# A minibinder at the strand edge of a DUF1488 protein

An exposed β-strand poses a particular problem in recognition. Its backbone offers hydrogen bonds to any strand that lies alongside it, but so does water, and a partner must also suit the surrounding side chains. On this target, a DUF1488 domain-containing protein from Hyphomicrobiales, those included aromatic and aliphatic groups, scattered positive charges and acidic loops.

Target sequence: MEIYHRYRENAVAPGSIAVKFYHSGDQIRGFLREVTPPGDDDTIFPGEEMEPHAAFRAARNKMSGDVMRPIYVELSEGVNWNPAWGQLE

Starting binder, a minibinder of 90 residues: MILKHDDPDELAKALKKEVRKRVPKDAEVSARKVSEGGVTLVVLQVLFKIDGKTLAVLIRLRFKRPKEVDVDDIIEKIKRYARKVYEKLN

The predicted pose of the binder on its target:
Amino acid sequence: MEIYHRYRENAVAPGSIAVKFYHSGDQIRGFLREVTPPGDDDTIFPGEEMEPHAAFRAARNKMSGDVMRPIYVELSEGVNWNPAWGQLE
Amino acid sequence: MILKHDDPDELAKALKKEVRKRVPKDAEVSARKVSEGGVTLVVLQVLFKIDGKTLAVLIRLRFKRPKEVDVDDIIEKIKRYARKVYEKLN
């Protein structure tokens, strides 16, 4: 079972990968972003929208297969965690 | 256009309204306040539908000081970053 970690503002090391899940129409979709250093600056993240399983695969691929690196998950308002994806801590 | 608001919820509402006017009708636009971890953000997300793909652009505006937002500048950034992703995928 894959274990994921809930993203929390100012509680995640910069350089970490976060997957943000949100409603796109009547579907749940996600995209990846890199967590940036804390600060006062505005930030912008472009990316391709993906189905949830593809987003998890893409996140793991960005870690060069290092399964020890945590993947963070940000759930937008109204998005419930799906236990079939794994365990969210 | 410059938006200036003391209330991040009002900034989010105004920004969503102005961005929706300036992006394609089939794009999805959302904006909301996030207050967590000692910070307040206005988070704008635009989903562009292009050639059967959806490209997301997420902008996280830090609301630590009184915030003025140049909507024209925001739109230019959104378009520039969306183009960069599109080019990488094609």

The binder's fourth strand paired with the target's backbone between Thr43 and Glu49. Its second helix lay against the target's Ile44 and Pro46, and the turn between its second and third strands met the target's loop around Glu9.

All structures here were computed, and every statement about binding rests on prediction rather than measurement. Each step was compared with the baseline, the best design up to that point.

## 1. L41M

The binder's Leu41, on the third strand, only grazed the target's Glu9. With L41M, predicted binding was far worse, and the baseline stood.

Methionine made the same marginal contact, so the contacts did not explain the loss.

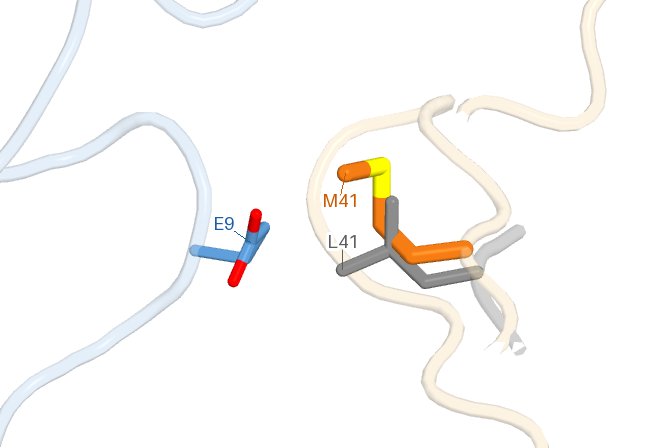
L41M beside the target's Glu9, with the old side chain in gray, the new one in orange and target residues in blue. These views use one predicted model apiece and draw its polar contacts as dashes; a bond that most other predictions lack is treated as absent in the text.

## 2. L41N

This edit replaced the same binder leucine, at the fringe of the target's Glu9, with a small polar amide. L41N greatly weakened the predicted interaction and was dropped.

The variant could not be placed reliably on the target. Asparagine is less hydrophobic than leucine and less suited to strands, so it may have unsettled the binder's sheet.

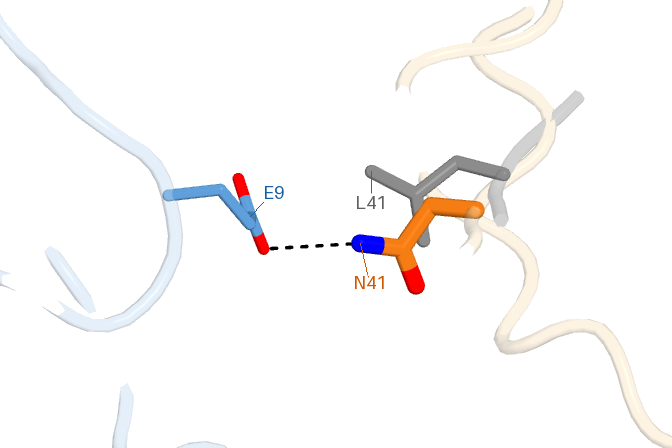
L41N and the target's Glu9.

## 3. L58A

The binder's Leu58, on the pairing strand, rested against the target's Lys20, Phe31 and Phe45 and hydrogen-bonded to Phe45 through the backbone. As a result of L58A, much predicted affinity was lost, and leucine stayed.

Alanine kept the backbone bond and the Phe31 contact but no longer packed against Lys20 or Phe45. New contacts from the binder's Val57 to the target's Pro46, and from its Arg60 to the target's Glu74, did not compensate. A methyl group was probably too short to span this site.

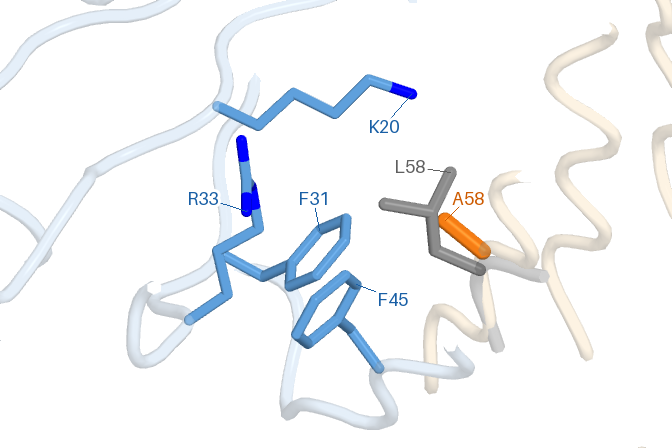
L58A among the target's Lys20, Phe31, Arg33 and Phe45.

## 4. E36D and G37N

The binder's Glu36 lay against the target's Arg8 and Glu9 and hydrogen-bonded to the Glu9 backbone, while its Gly37 made a backbone hydrogen bond to the target's Asn10. When E36D and G37N were introduced together, the computed verdict was improvement, and the pair entered the baseline.

Asp36 kept the old contacts and added a salt bridge to Arg8, although its charge lay close to that of Glu9. Asn37 exchanged the Asn10 bond for one to the Glu9 backbone and also nestled against that residue. The turn plausibly gripped the target's loop more closely, but the credit could not be divided between the edits.

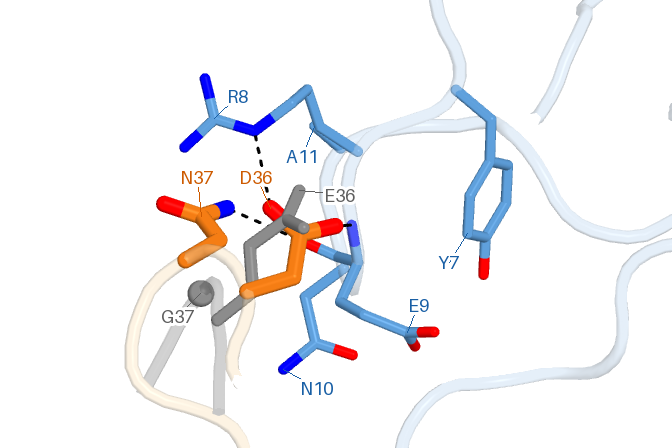
E36D and G37N against the target's loop from Tyr7 to Ala11.

## 5. N37A

The binder's new Asn37 touched the target's Glu9 and hydrogen-bonded to its backbone. The N37A variant was predicted to bind far worse, so asparagine remained.

Alanine lost the hydrogen bond and scarcely reached Glu9. Asparagine also adopts turn conformations that alanine finds costly, so both bonding and shape may have mattered. This showed the value of Asn37 over alanine, while leaving the contribution of Asp36 unknown.

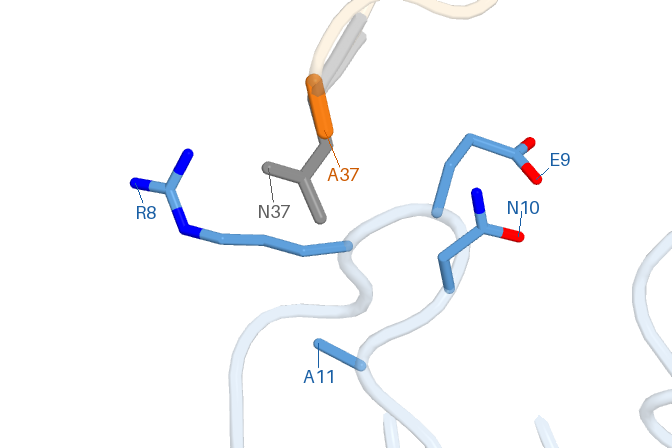
N37A near the target's Arg8, Glu9, Asn10 and Ala11.

## 6. R32E

The binder's Arg32, on the second strand, formed a salt bridge with the target's Glu77. Reversing the charge with R32E left the predicted interaction essentially alone, and the baseline was unchanged.

Glu32 hydrogen-bonded to the Glu77 backbone despite the neighboring like charge, and the binder's Glu28 gained a hydrogen bond to the target's Ser24. The original bridge was probably worth little, as is common where water screens an ion pair.

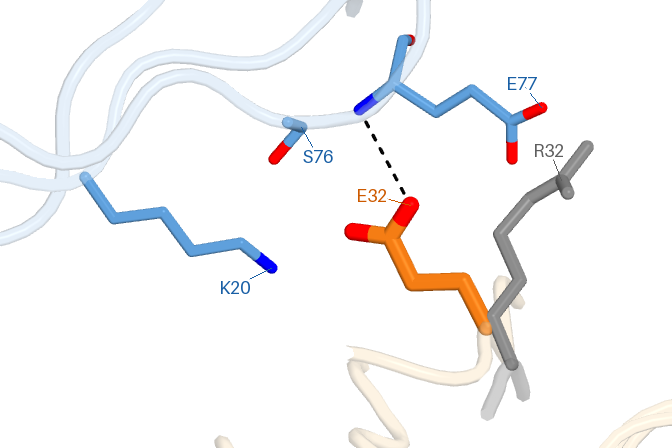
R32E with the target's Lys20, Ser76 and Glu77.

## 7. K53R and R62F

The binder's Lys53 brushed the target's Glu48. Its Arg62 formed a salt bridge with the target's Glu9, hydrogen-bonded to the Gly39 backbone, lay against Asp40 and bonded through its own backbone to Asp42. With K53R and R62F, predicted affinity was neither gained nor lost, and neither edit was kept.

Arg53 remained peripheral. Phe62 preserved the Asp40 and Asp42 contacts but gave up the others, while the bond from the binder's Glu28 to the target's Ser24 appeared again. The charge at position 62 seemed dispensable, though offsetting effects could not be excluded.

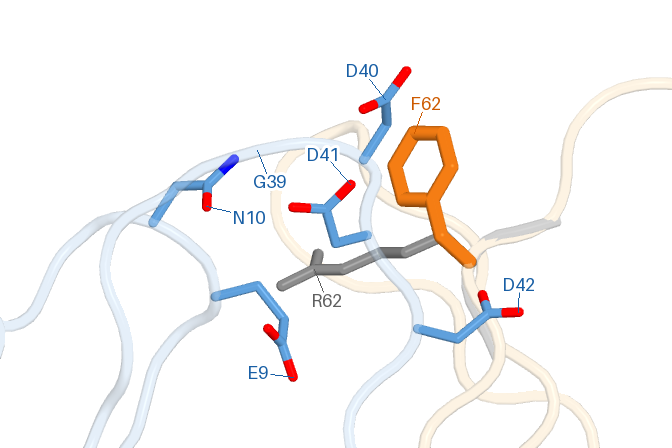
R62F with the target's Glu9, Asn10 and the loop from Gly39 to Asp42.

## 8. K77A

The binder's Lys77, on the second helix, made only glancing contact with the target's Ile44. When K77A was introduced, the computed verdict was impairment, and lysine stayed.

Alanine was equally remote from Ile44, so direct contacts gave no explanation. Losing a positive charge near an acidic target was one possible cause.

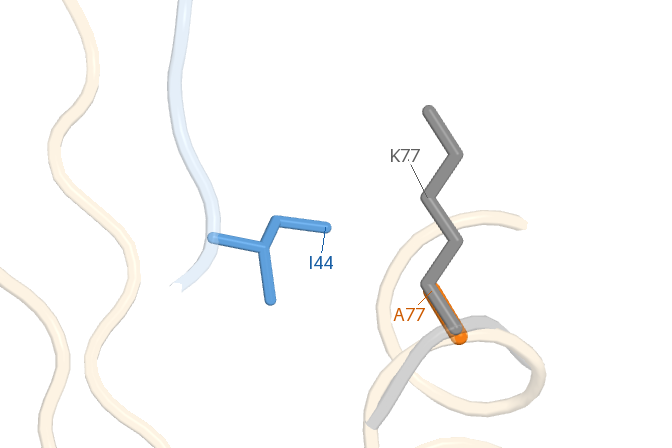
K77A and the target's Ile44.

## 9. Y81N

The binder's Tyr81, a turn further along that helix, covered the target's Ile44 and Pro46. The Y81N variant was predicted to bind better and became the baseline.

Asparagine touched both residues despite its smaller size. Elsewhere, the binder's Glu28 bonded to the target's Ser24, and its Arg32 settled against the target's Glu77. Removing the bulky ring may have let the binder seat more comfortably, although the local contacts did not establish this.

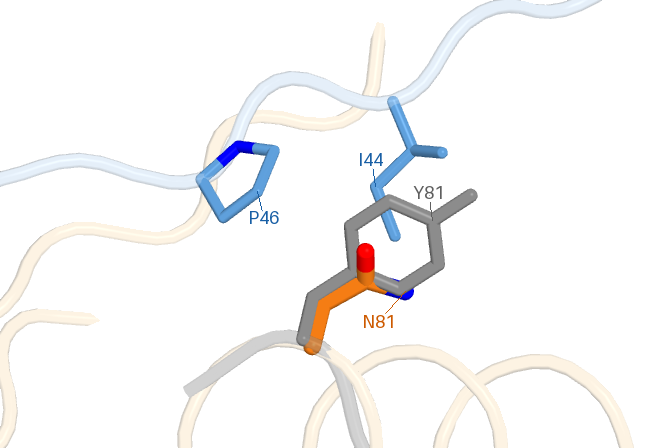
Y81N over the target's Ile44 and Pro46.

## 10. L41F

The binder's Leu41 still lay just within reach of the target's Glu9. L41F, which put an aromatic ring there, sharply weakened the predicted interaction and was discarded.

No trustworthy arrangement of the complex emerged. Hydrophobicity alone was evidently insufficient, and the rigid ring may have crowded its neighbors in the binder.

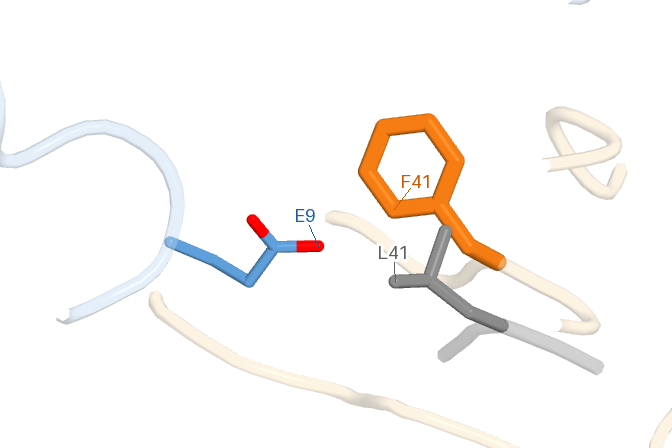
L41F and the target's Glu9.

## 11. V57A

The binder's Val57, on the pairing strand, leaned on the target's Ile44. With V57A, predicted affinity was about the same, and valine was retained.

Alanine touched the target's Phe45 instead. The binder's Leu41, Gln45 and Lys53 gained contacts with the target's Glu9, Phe31 and Glu48, respectively. However, the binder's Leu58 lost its contact with the target's Lys20 and its backbone bond to Phe45, and the bond from the binder's Glu28 to the target's Ser24 disappeared. These shifts apparently balanced.

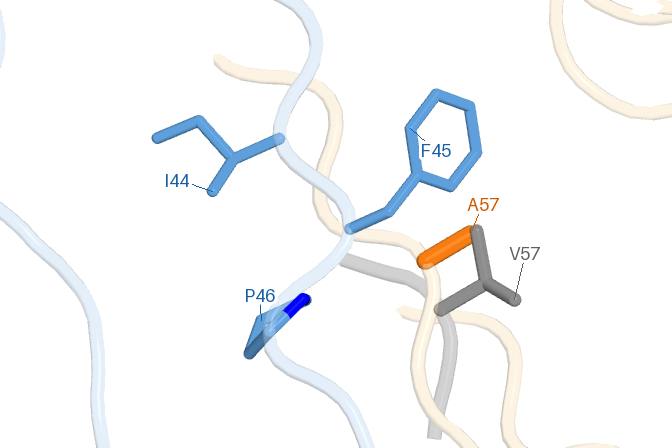
V57A beside the target's Ile44, Phe45 and Pro46.

## 12. A56F

The binder's Ala56 sat against the target's Phe31 and shared a backbone hydrogen bond with Gly47. When A56F was introduced, the prediction was for weaker binding, so alanine stayed.

The ring kept those contacts and spread across the target's Phe45 through Glu48, and the binder's Gln45 and Leu55 also gained contacts. Yet the binder's Leu58 left the target's Lys20, and its Arg60 and Arg62 lost their salt bridges to the target's Glu74 and Glu9, respectively. The ring probably acted as a wedge, adding local contact at the expense of the wider fit.

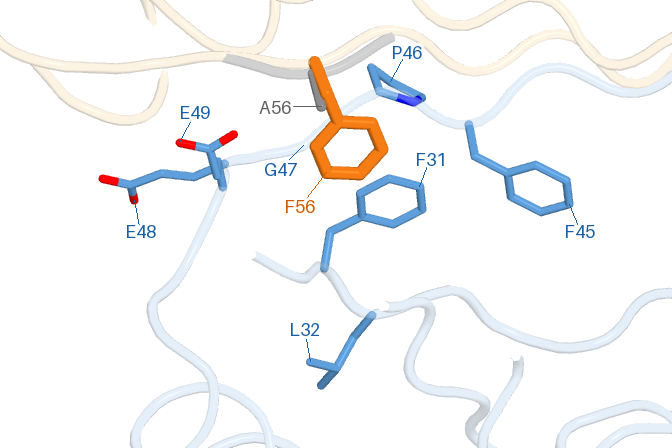
A56F with the target's Phe31, Leu32 and the stretch from Phe45 to Glu49.

## 13. E28A

The binder's Glu28, on the second strand, hydrogen-bonded to the target's Ser24. The E28A variant was predicted to bind about as well as the baseline and was not adopted.

Alanine made no lasting contact, and the binder's Arg32 ceased to pack against the target's Glu77. The Ser24 bond probably offered little advantage over bonds to water.

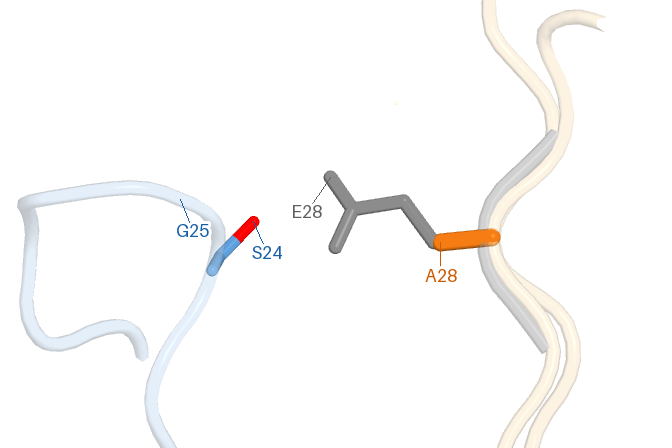
E28A near the target's Ser24 and Gly25.

## 14. L58E

The binder's Leu58 lay against the target's Lys20, Phe31 and Phe45, with its backbone bonded to Phe45. L58E strengthened the predicted interaction and was carried into the baseline.

Glutamate kept the backbone bond and the Phe31 contact and formed a salt bridge with Lys20, despite the target's nearby Glu74. The binder's Gln45 gave up its own bond to Lys20. The binder's Leu47 and Val57 gained contacts with the target's Ser24 and Pro46, respectively, and its Glu28 switched from Ser24 to the target's Gly25 backbone.

Both alanine and glutamate had lost the packing against Phe45, but only glutamate reached Lys20. Length combined with a complementary charge was therefore the likely advantage.

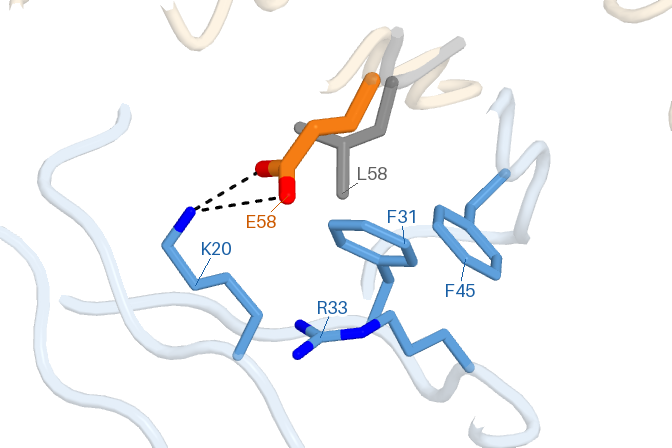
L58E among the target's Lys20, Phe31, Arg33 and Phe45.

## 15. L41M

In this baseline, the binder's Leu41 rested more fully against the target's Glu9. As a result of L41M, predicted affinity was neither gained nor lost, and leucine stayed.

Methionine preserved the contact. The same edit had been very costly in step 1, so its effect depended on the surrounding design. The intervening edits may have steadied the interface enough to tolerate a more flexible side chain.

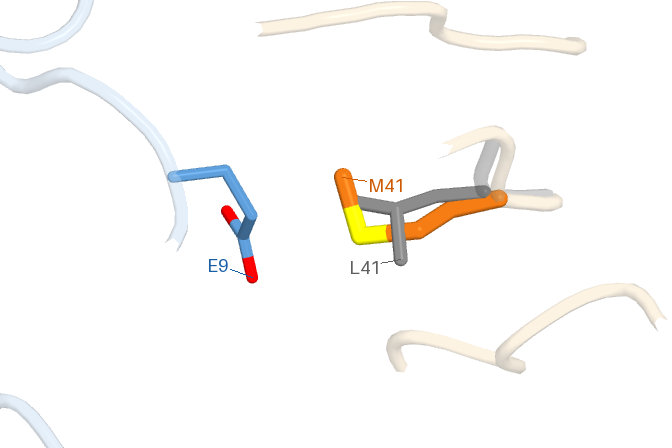
L41M against the target's Glu9.

## 16. V39S

The binder's Val39, on the third strand, lay against the target's Glu9. When V39S was introduced, the computed verdict was impairment, and valine was kept.

Serine gave up that contact and hydrogen-bonded to the target's Asn10. The new bond probably could not replace the nonpolar packing and strand preference of a β-branched residue.

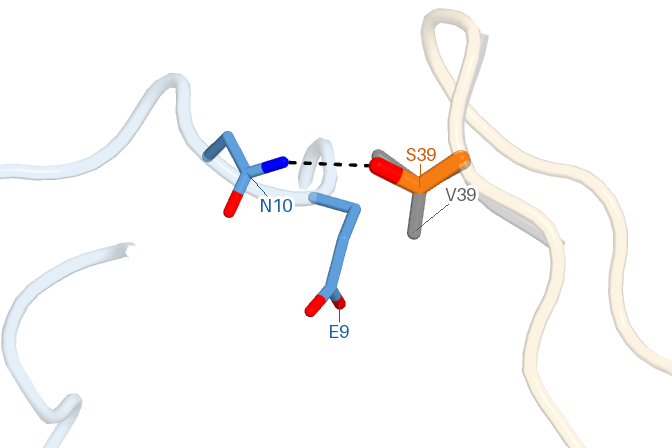
V39S with the target's Glu9 and Asn10.

## The resulting design

The best design came from step 14 and carried E36D, G37N, L58E and Y81N. It was predicted to bind far better than the start, with a confidently modelled interface.

Final sequence: MILKHDDPDELAKALKKEVRKRVPKDAEVSARKVSDNGVTLVVLQVLFKIDGKTLAVEIRLRFKRPKEVDVDDIIEKIKRNARKVYEKLN

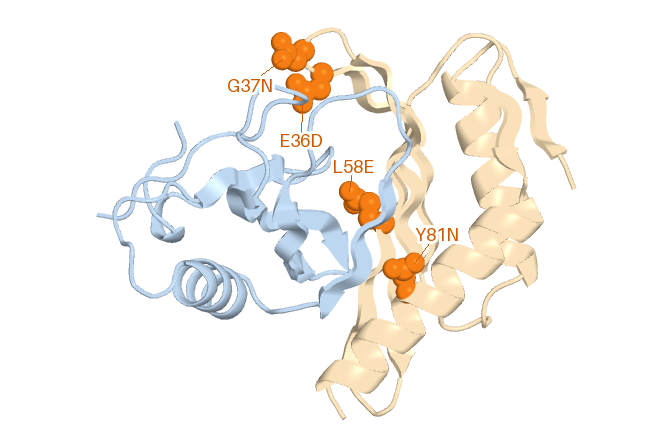
The final complex, with the target in pale blue, the binder in pale orange and side chains that differ from the start as orange spheres.

## What the target asked of a binder

The predictions favored a strand paired through binder positions 54, 56, 58 and 60 with the target's Glu49, Gly47, Phe45 and Thr43. Along it, they preferred a small side chain at 56 and a glutamate at 58 that reached the target's Lys20. On the helix, they favored asparagine over tyrosine at 81, facing the target's Ile44 and Pro46, and lysine over alanine at 77.

At the target's Glu9 loop, they favored the binder's Asp36 and Asn37 together, supported by valine at 39 and leucine at 41, where methionine was tolerated only in the later design. Binder positions 28, 32 and 57, and 53 and 62 as a pair, accepted the replacements tried with little predicted effect.

The edits to avoid, by these predictions, were those that put an aromatic ring at 41 or 56, a small polar residue at 39 or 41, or alanine at 37, 58 or 77.